User: What am I starting with, and how does the binder sit?

The target, an RNA-binding protein from Betaproteobacteria: MSPIPATPFALRGEHITLDALLKATGLAGSGGEAKMLIQDGQVQVNGSPETRRGRKLRAGDEVVLGTARVLLQAGPAA

The starting nanobody: QVQLQESGGGLVQAGGSLRLSCAASGSISSDYTMGWYRQAPGKQREFVAISLGDVTLPAGSVKGRFTISRDNAKNTVYLQMNSLEPEDTAVYYCNVRNIGNNYWGQGTQVTVSA

Expert: Numbering is sequential along each chain, without an antibody scheme. The binder's Arg97, in CDR3, forms a salt bridge with target Glu33 and hydrogen bonds to the backbone of the Gly26–Leu27 loop. Nearby, binder Ile99 rests on target Thr7 and Leu27. Framework Tyr37 also hydrogen bonds to Glu33, while Phe47 and CDR2's Ile50 and Leu57 cover the target helix running from Glu33 to Asp40. Binder Leu52 and Val55 reach target Leu65 and Gln42, respectively.

All structures and outcomes here are model predictions, untested by experiment.

User: Would ordering V55S/R97Y give me a better binder?

Expert: No, a worse one is predicted, with no reliable pose. Ser55 offers less surface than valine to target Gln42, and Tyr97 lacks the charge that pairs with target Glu33. Either could be responsible.

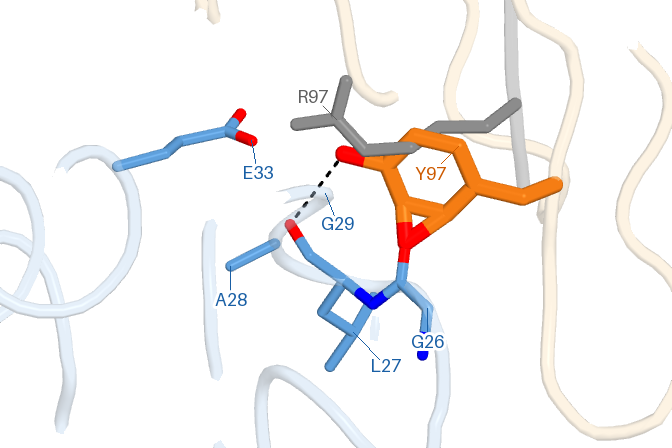
R97Y near target Gly26–Gly29 and Glu33, with the old side chain gray, the new one orange and target residues blue. In every panel, a dashed line is a polar contact in that particular model; only those that persist from model to model count as bonds in the text.

User: Would D31S/I50N/R97S be preferred over the template, my best design so far?

Expert: No, the template is predicted to bind better. The mutant has no dependable placement. It gives up the salt bridge and makes position 50 polar beside target Leu37, both plausible costs. Asp31 only grazes target Thr67 to begin with.

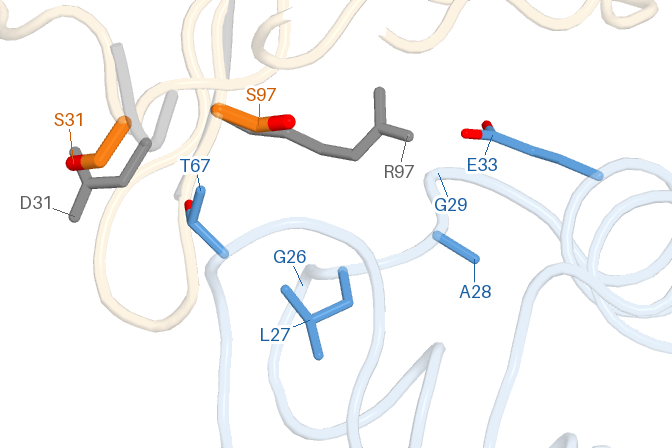
R97S and D31S laid onto the template's pose, with target Gly26–Gly29, Glu33 and Thr67.

User: Claim: I50H/L52F/I99T and the template bind about equally. True or false?

Expert: False; the mutant is expected to bind worse, and its pose is uncertain. It replaces aliphatic side chains lying against target Leu37, Leu65 and Leu27. Histidine and threonine are more polar and phenylalanine is bulkier, so the fit may suffer at any of them.

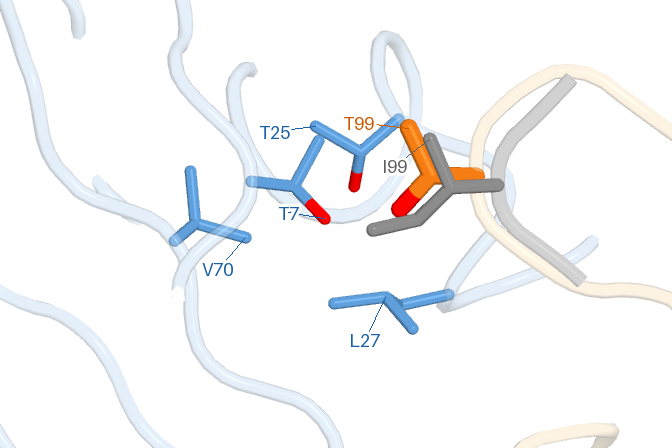
I99T with target Thr7, Thr25, Leu27 and Val70.

User: What happens to binding with N98D/G100N?

Expert: It probably deteriorates, and the model finds no convincing pose. Both original residues merely brush the target around Thr25, so contacts explain little. Adding charge or losing glycine's flexibility might disturb CDR3.

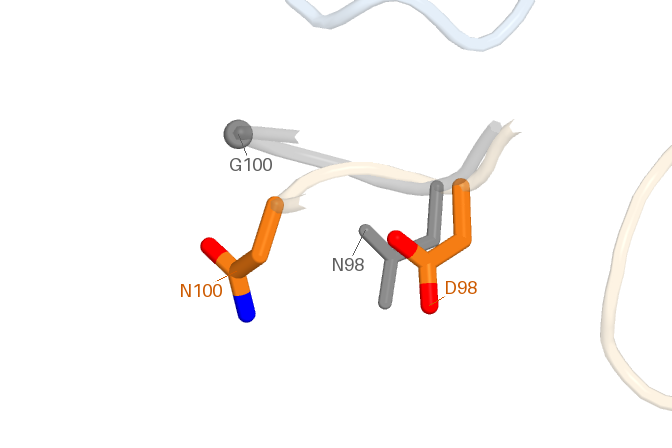
N98D and G100N, with no target residue close enough to draw.

User: Thinking about V55K/N98F. Worth it?

Expert: Probably not; binding is predicted to fall, with no settled pose. Lysine puts a charge where valine meets target Gln42, and phenylalanine puts a large ring beside the binder's Arg97. Their effects cannot be separated.

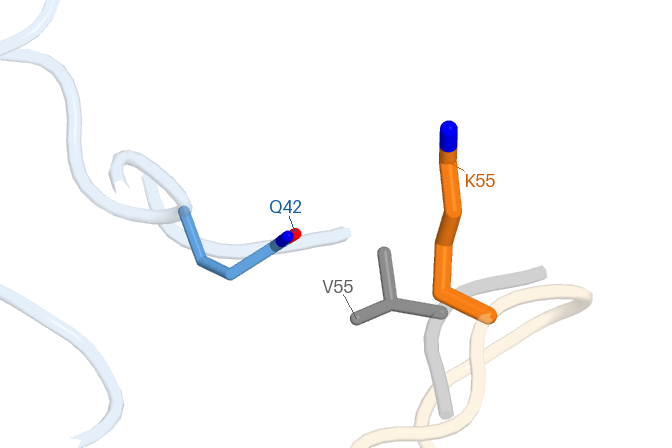
V55K laid onto the template's pose, with target Gln42.

User: Would ordering P58Y/I99M get me a better binder?

Expert: Yes, a better one is predicted, and it becomes the template. Met99 keeps isoleucine's contact with target Thr7 and trades Leu27 for Thr25 and Val70, perhaps because its flexible chain reaches farther. Tyr58 skims target Met36, where proline had no steady contact. Elsewhere, binder Ser30 gains a backbone hydrogen bond to target Thr67 and Val55 reaches target Leu65, while Ile50 and Arg97 lose some packing. Neither change can take sole credit.

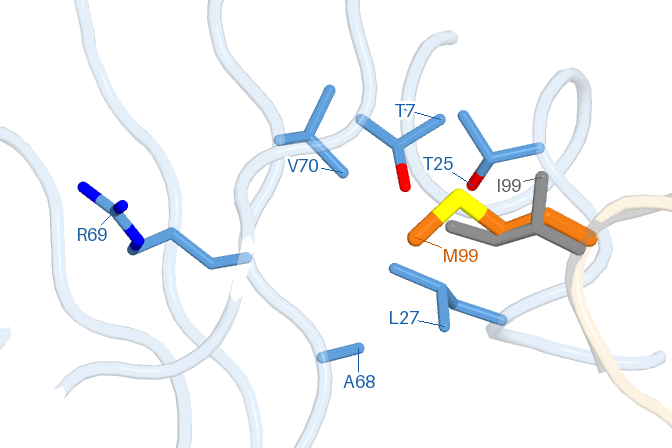
I99M with target Thr7, Thr25, Leu27 and Ala68–Val70.

User: Would S30M be preferred over the template?

Expert: No; neither is predicted to bind better, so Ser30 stays. The hydrogen bond to target Thr67 survives, as suits a backbone interaction. Binder Met99 gains a backbone bond with target Thr25, while Phe47 loses touch with target Met36.

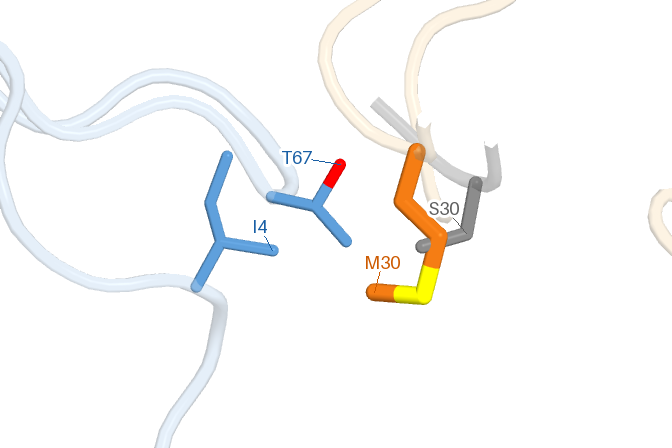
S30M with target Ile4 and Thr67.

User: Claim: T56N/R97I binds about as well as the template. True or false?

Expert: False; predicted binding is far worse, without a credible pose. Isoleucine cannot reproduce arginine's salt bridge to target Glu33 or its side-chain hydrogen bonding. That seems the likelier cause, since Thr56 only grazes target Gln42, but it is not isolated.

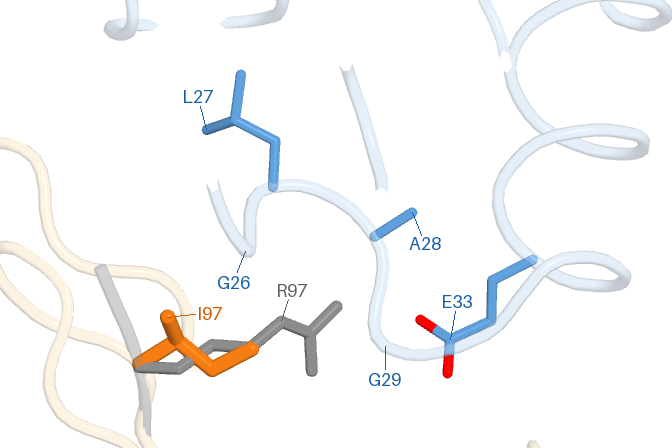
R97I laid onto the template's pose, with target Gly26–Gly29 and Glu33.

User: What does D31T do to binding?

Expert: Binding probably improves, and Thr31 joins the template. Both side chains make only glancing contact with target Thr67, so contacts don't explain the gain. A neutral residue may be easier to shield from water there than a carboxylate.

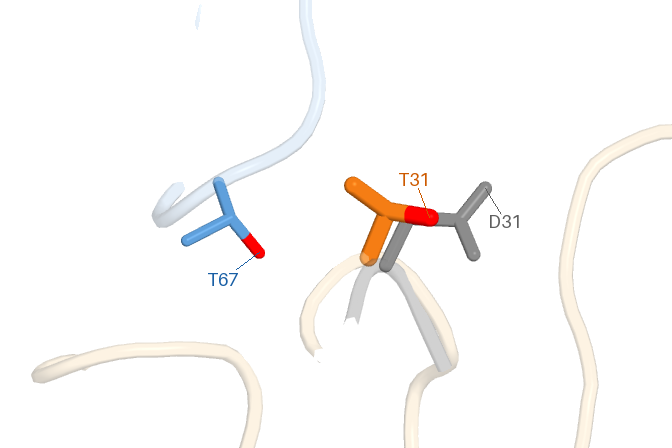
D31T with target Thr67.

User: I'm considering V55I. Worth it?

Expert: Probably not; weaker binding is predicted. Valine nestles against target Gln42, Leu65 and Gly66, whereas isoleucine keeps only Gln42. The backbone hydrogen bonds from binder Ser30 to target Thr67 and from Thr56 to target Gln42 also disappear, despite extra packing by Ile50 and Met99. The added carbon may shift a snug fit.

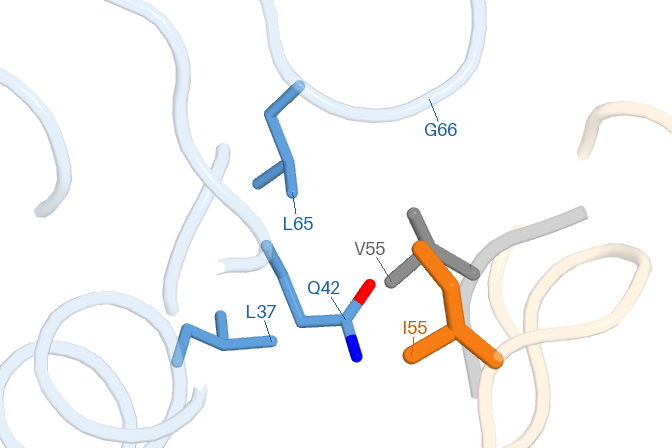
V55I with target Leu37, Gln42, Leu65 and Gly66.

User: Would ordering S30M/G100Y give me a better binder?

Expert: Yes, according to the prediction, and both changes enter the template. Tyr100 lies against target Thr7, where glycine had no steady contact. Met30 adds packing on target Thr67 to its backbone bond. Since S30M alone made no difference earlier, the tyrosine is the likelier contributor.

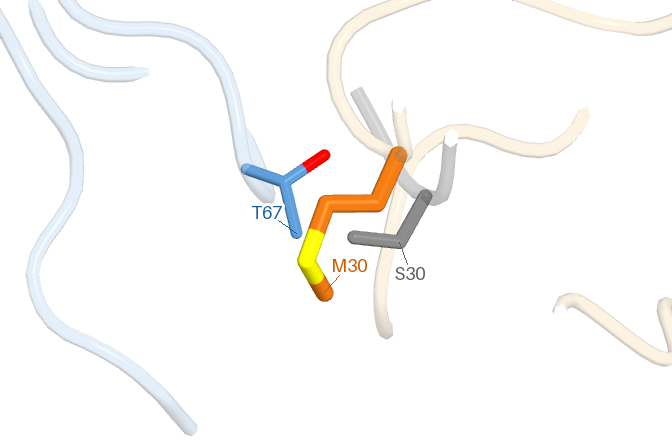
S30M with target Thr67.

User: Would I50Q/D54Y/Y100N be preferred over this template?

Expert: No, the template is predicted to bind far better; the mutant cannot be placed reliably. Polar amides replace Ile50 against target Leu37 and the ring against target Thr7, plausibly weakening both patches. Tyr54 also adds bulk where aspartate just brushes target Gly66.

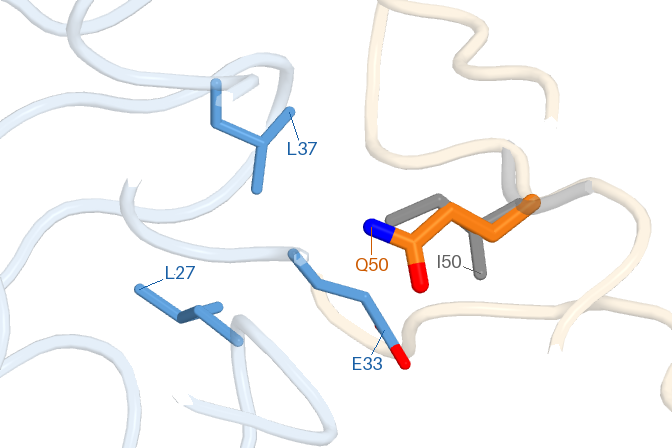
I50Q laid onto the template's pose, with target Leu27, Glu33 and Leu37.

User: Claim: N98L and the template bind about equally. True or false?

Expert: False; the mutant is predicted to bind far worse. Leucine skims target Thr25 and Gly26 just as asparagine does. The losses are elsewhere: binder Met30 and Thr56 lose their backbone bonds to target Thr67 and Gln42, and Val55 leaves target Gly66. Asn98 may support the loop shape that seats the whole binder.

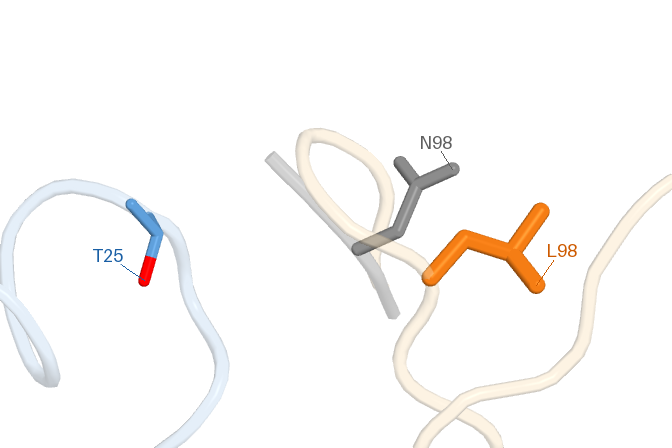
N98L with target Thr25.

User: What happens when the binder carries D54Y/T56V/L57F?

Expert: Binding probably deteriorates sharply, and no trustworthy pose emerges. Leu57 fits against target Glu33, Met36 and Leu37, where a ring may be too bulky. Valine could in principle keep Thr56's backbone bond to target Gln42, but together with Tyr54 these changes may reshape CDR2.

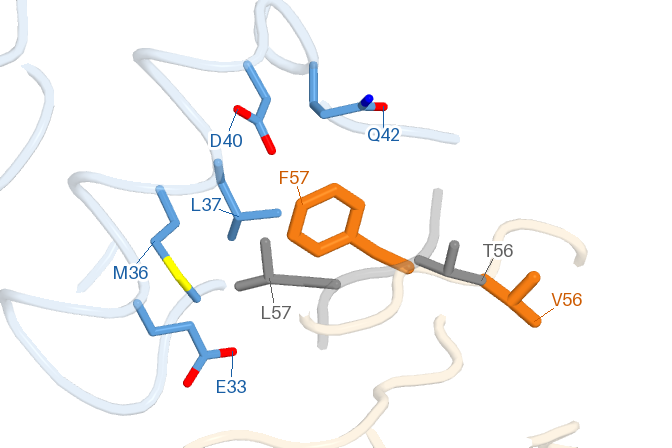
L57F and T56V with target Glu33, Met36, Leu37, Asp40 and Gln42.

User: Thinking about T31D. Worth it?

Expert: Probably not; binding is predicted to drop. In this template Thr31 sits against target Thr67, whereas aspartate hardly reaches it, and binder Leu57 loses contact with target Glu33. This mirrors D31T and suggests that threonine's neutral, partly nonpolar side chain suits the spot.

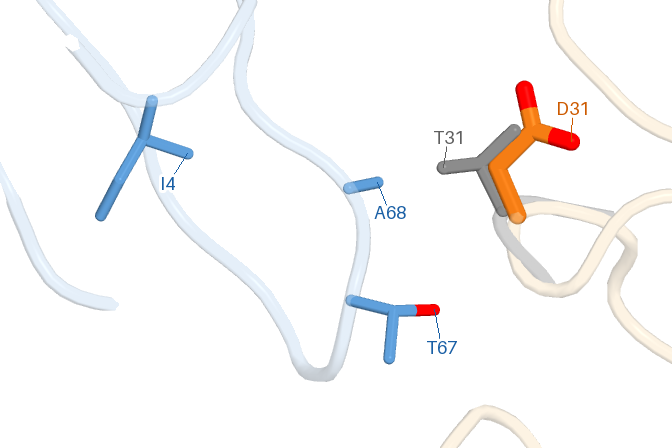
T31D with target Ile4, Thr67 and Ala68.

User: Would ordering T56Y/R97N/N98Y give me a better binder?

Expert: No, a far worse one is expected, with an unresolved pose. Asn97 is short and uncharged, so it cannot replace the salt bridge to target Glu33. The tyrosines also add bulk near target Gln42 and Thr25, so the blame may be shared.

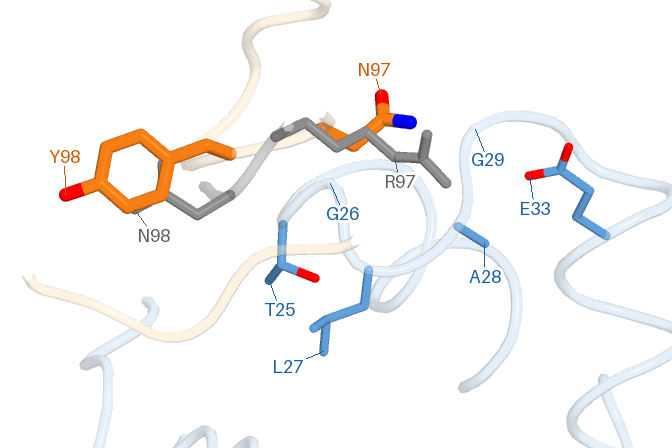
R97N and N98Y with target Thr25–Gly29 and Glu33.

User: Would M30S/T33V/Y58L be preferred over the template?

Expert: Yes, it is predicted to bind better and becomes the template. Binder Val33 settles against target Leu27, which threonine only grazes; swapping a hydroxyl for a methyl suits a leucine neighbor. Ser30 keeps the backbone bond to target Thr67 without methionine's packing, and Leu58 gives up tyrosine's faint contact with target Met36. Val33 is a plausible source of the gain, though it is not isolated.

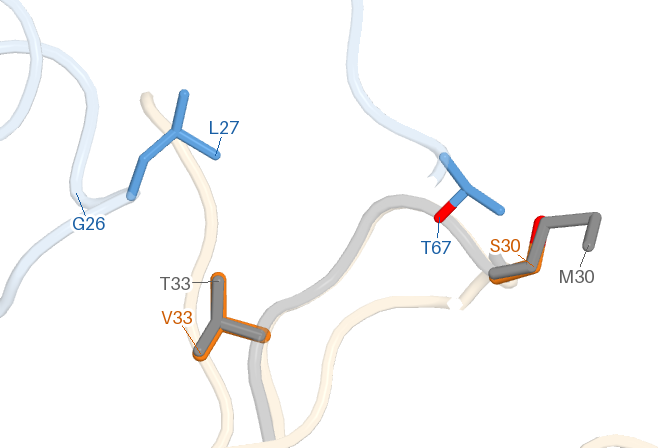
M30S and T33V with target Gly26, Leu27 and Thr67.

User: Which design is best overall?

Expert: That last mutant, which differs from the start by D31T/T33V/P58L/I99M/G100Y. It has a confidently modelled interface and far better predicted binding.

Its sequence: QVQLQESGGGLVQAGGSLRLSCAASGSISSTYVMGWYRQAPGKQREFVAISLGDVTLLAGSVKGRFTISRDNAKNTVYLQMNSLEPEDTAVYYCNVRNMYNNYWGQGTQVTVSA

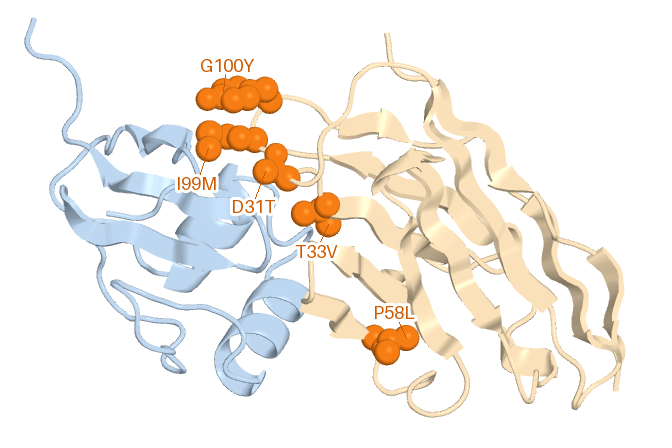
The final complex, with the target pale blue, the binder pale orange and side chains that differ from the start as orange spheres.

User: So what does this target want from a binder?

Expert: The predictions favor a polar anchor surrounded by closely fitted nonpolar side chains. Binder Arg97 pairs with target Glu33 and hydrogen bonds to Gly26's backbone, while binder Tyr37 also bonds to Glu33. Every mutant lacking Arg97 fares worse, though each carries other changes.

The target's helix around Met36 and Leu37 is covered by binder Phe47 and the aliphatic Ile50 and Leu57. Binder Leu52 and compact Val55 meet target Leu65, with backbone bonds from Thr56 to target Gln42 and Ser30 to target Thr67 nearby. The predictions also favor neutral Thr31 against target Thr67, nonpolar Val33 against target Leu27, flexible Met99 against target Thr7 and Thr25, and aromatic Tyr100 against Thr7. Position 30 accepts serine or methionine.

The clearest things to avoid are aspartate at 31, isoleucine at 55 and leucine at 98, where asparagine seems important despite scant contact. Polar residues at 50 and added rings in CDR2 at 52, 54, 56 or 57 also look unfavorable, though only in combination with other changes.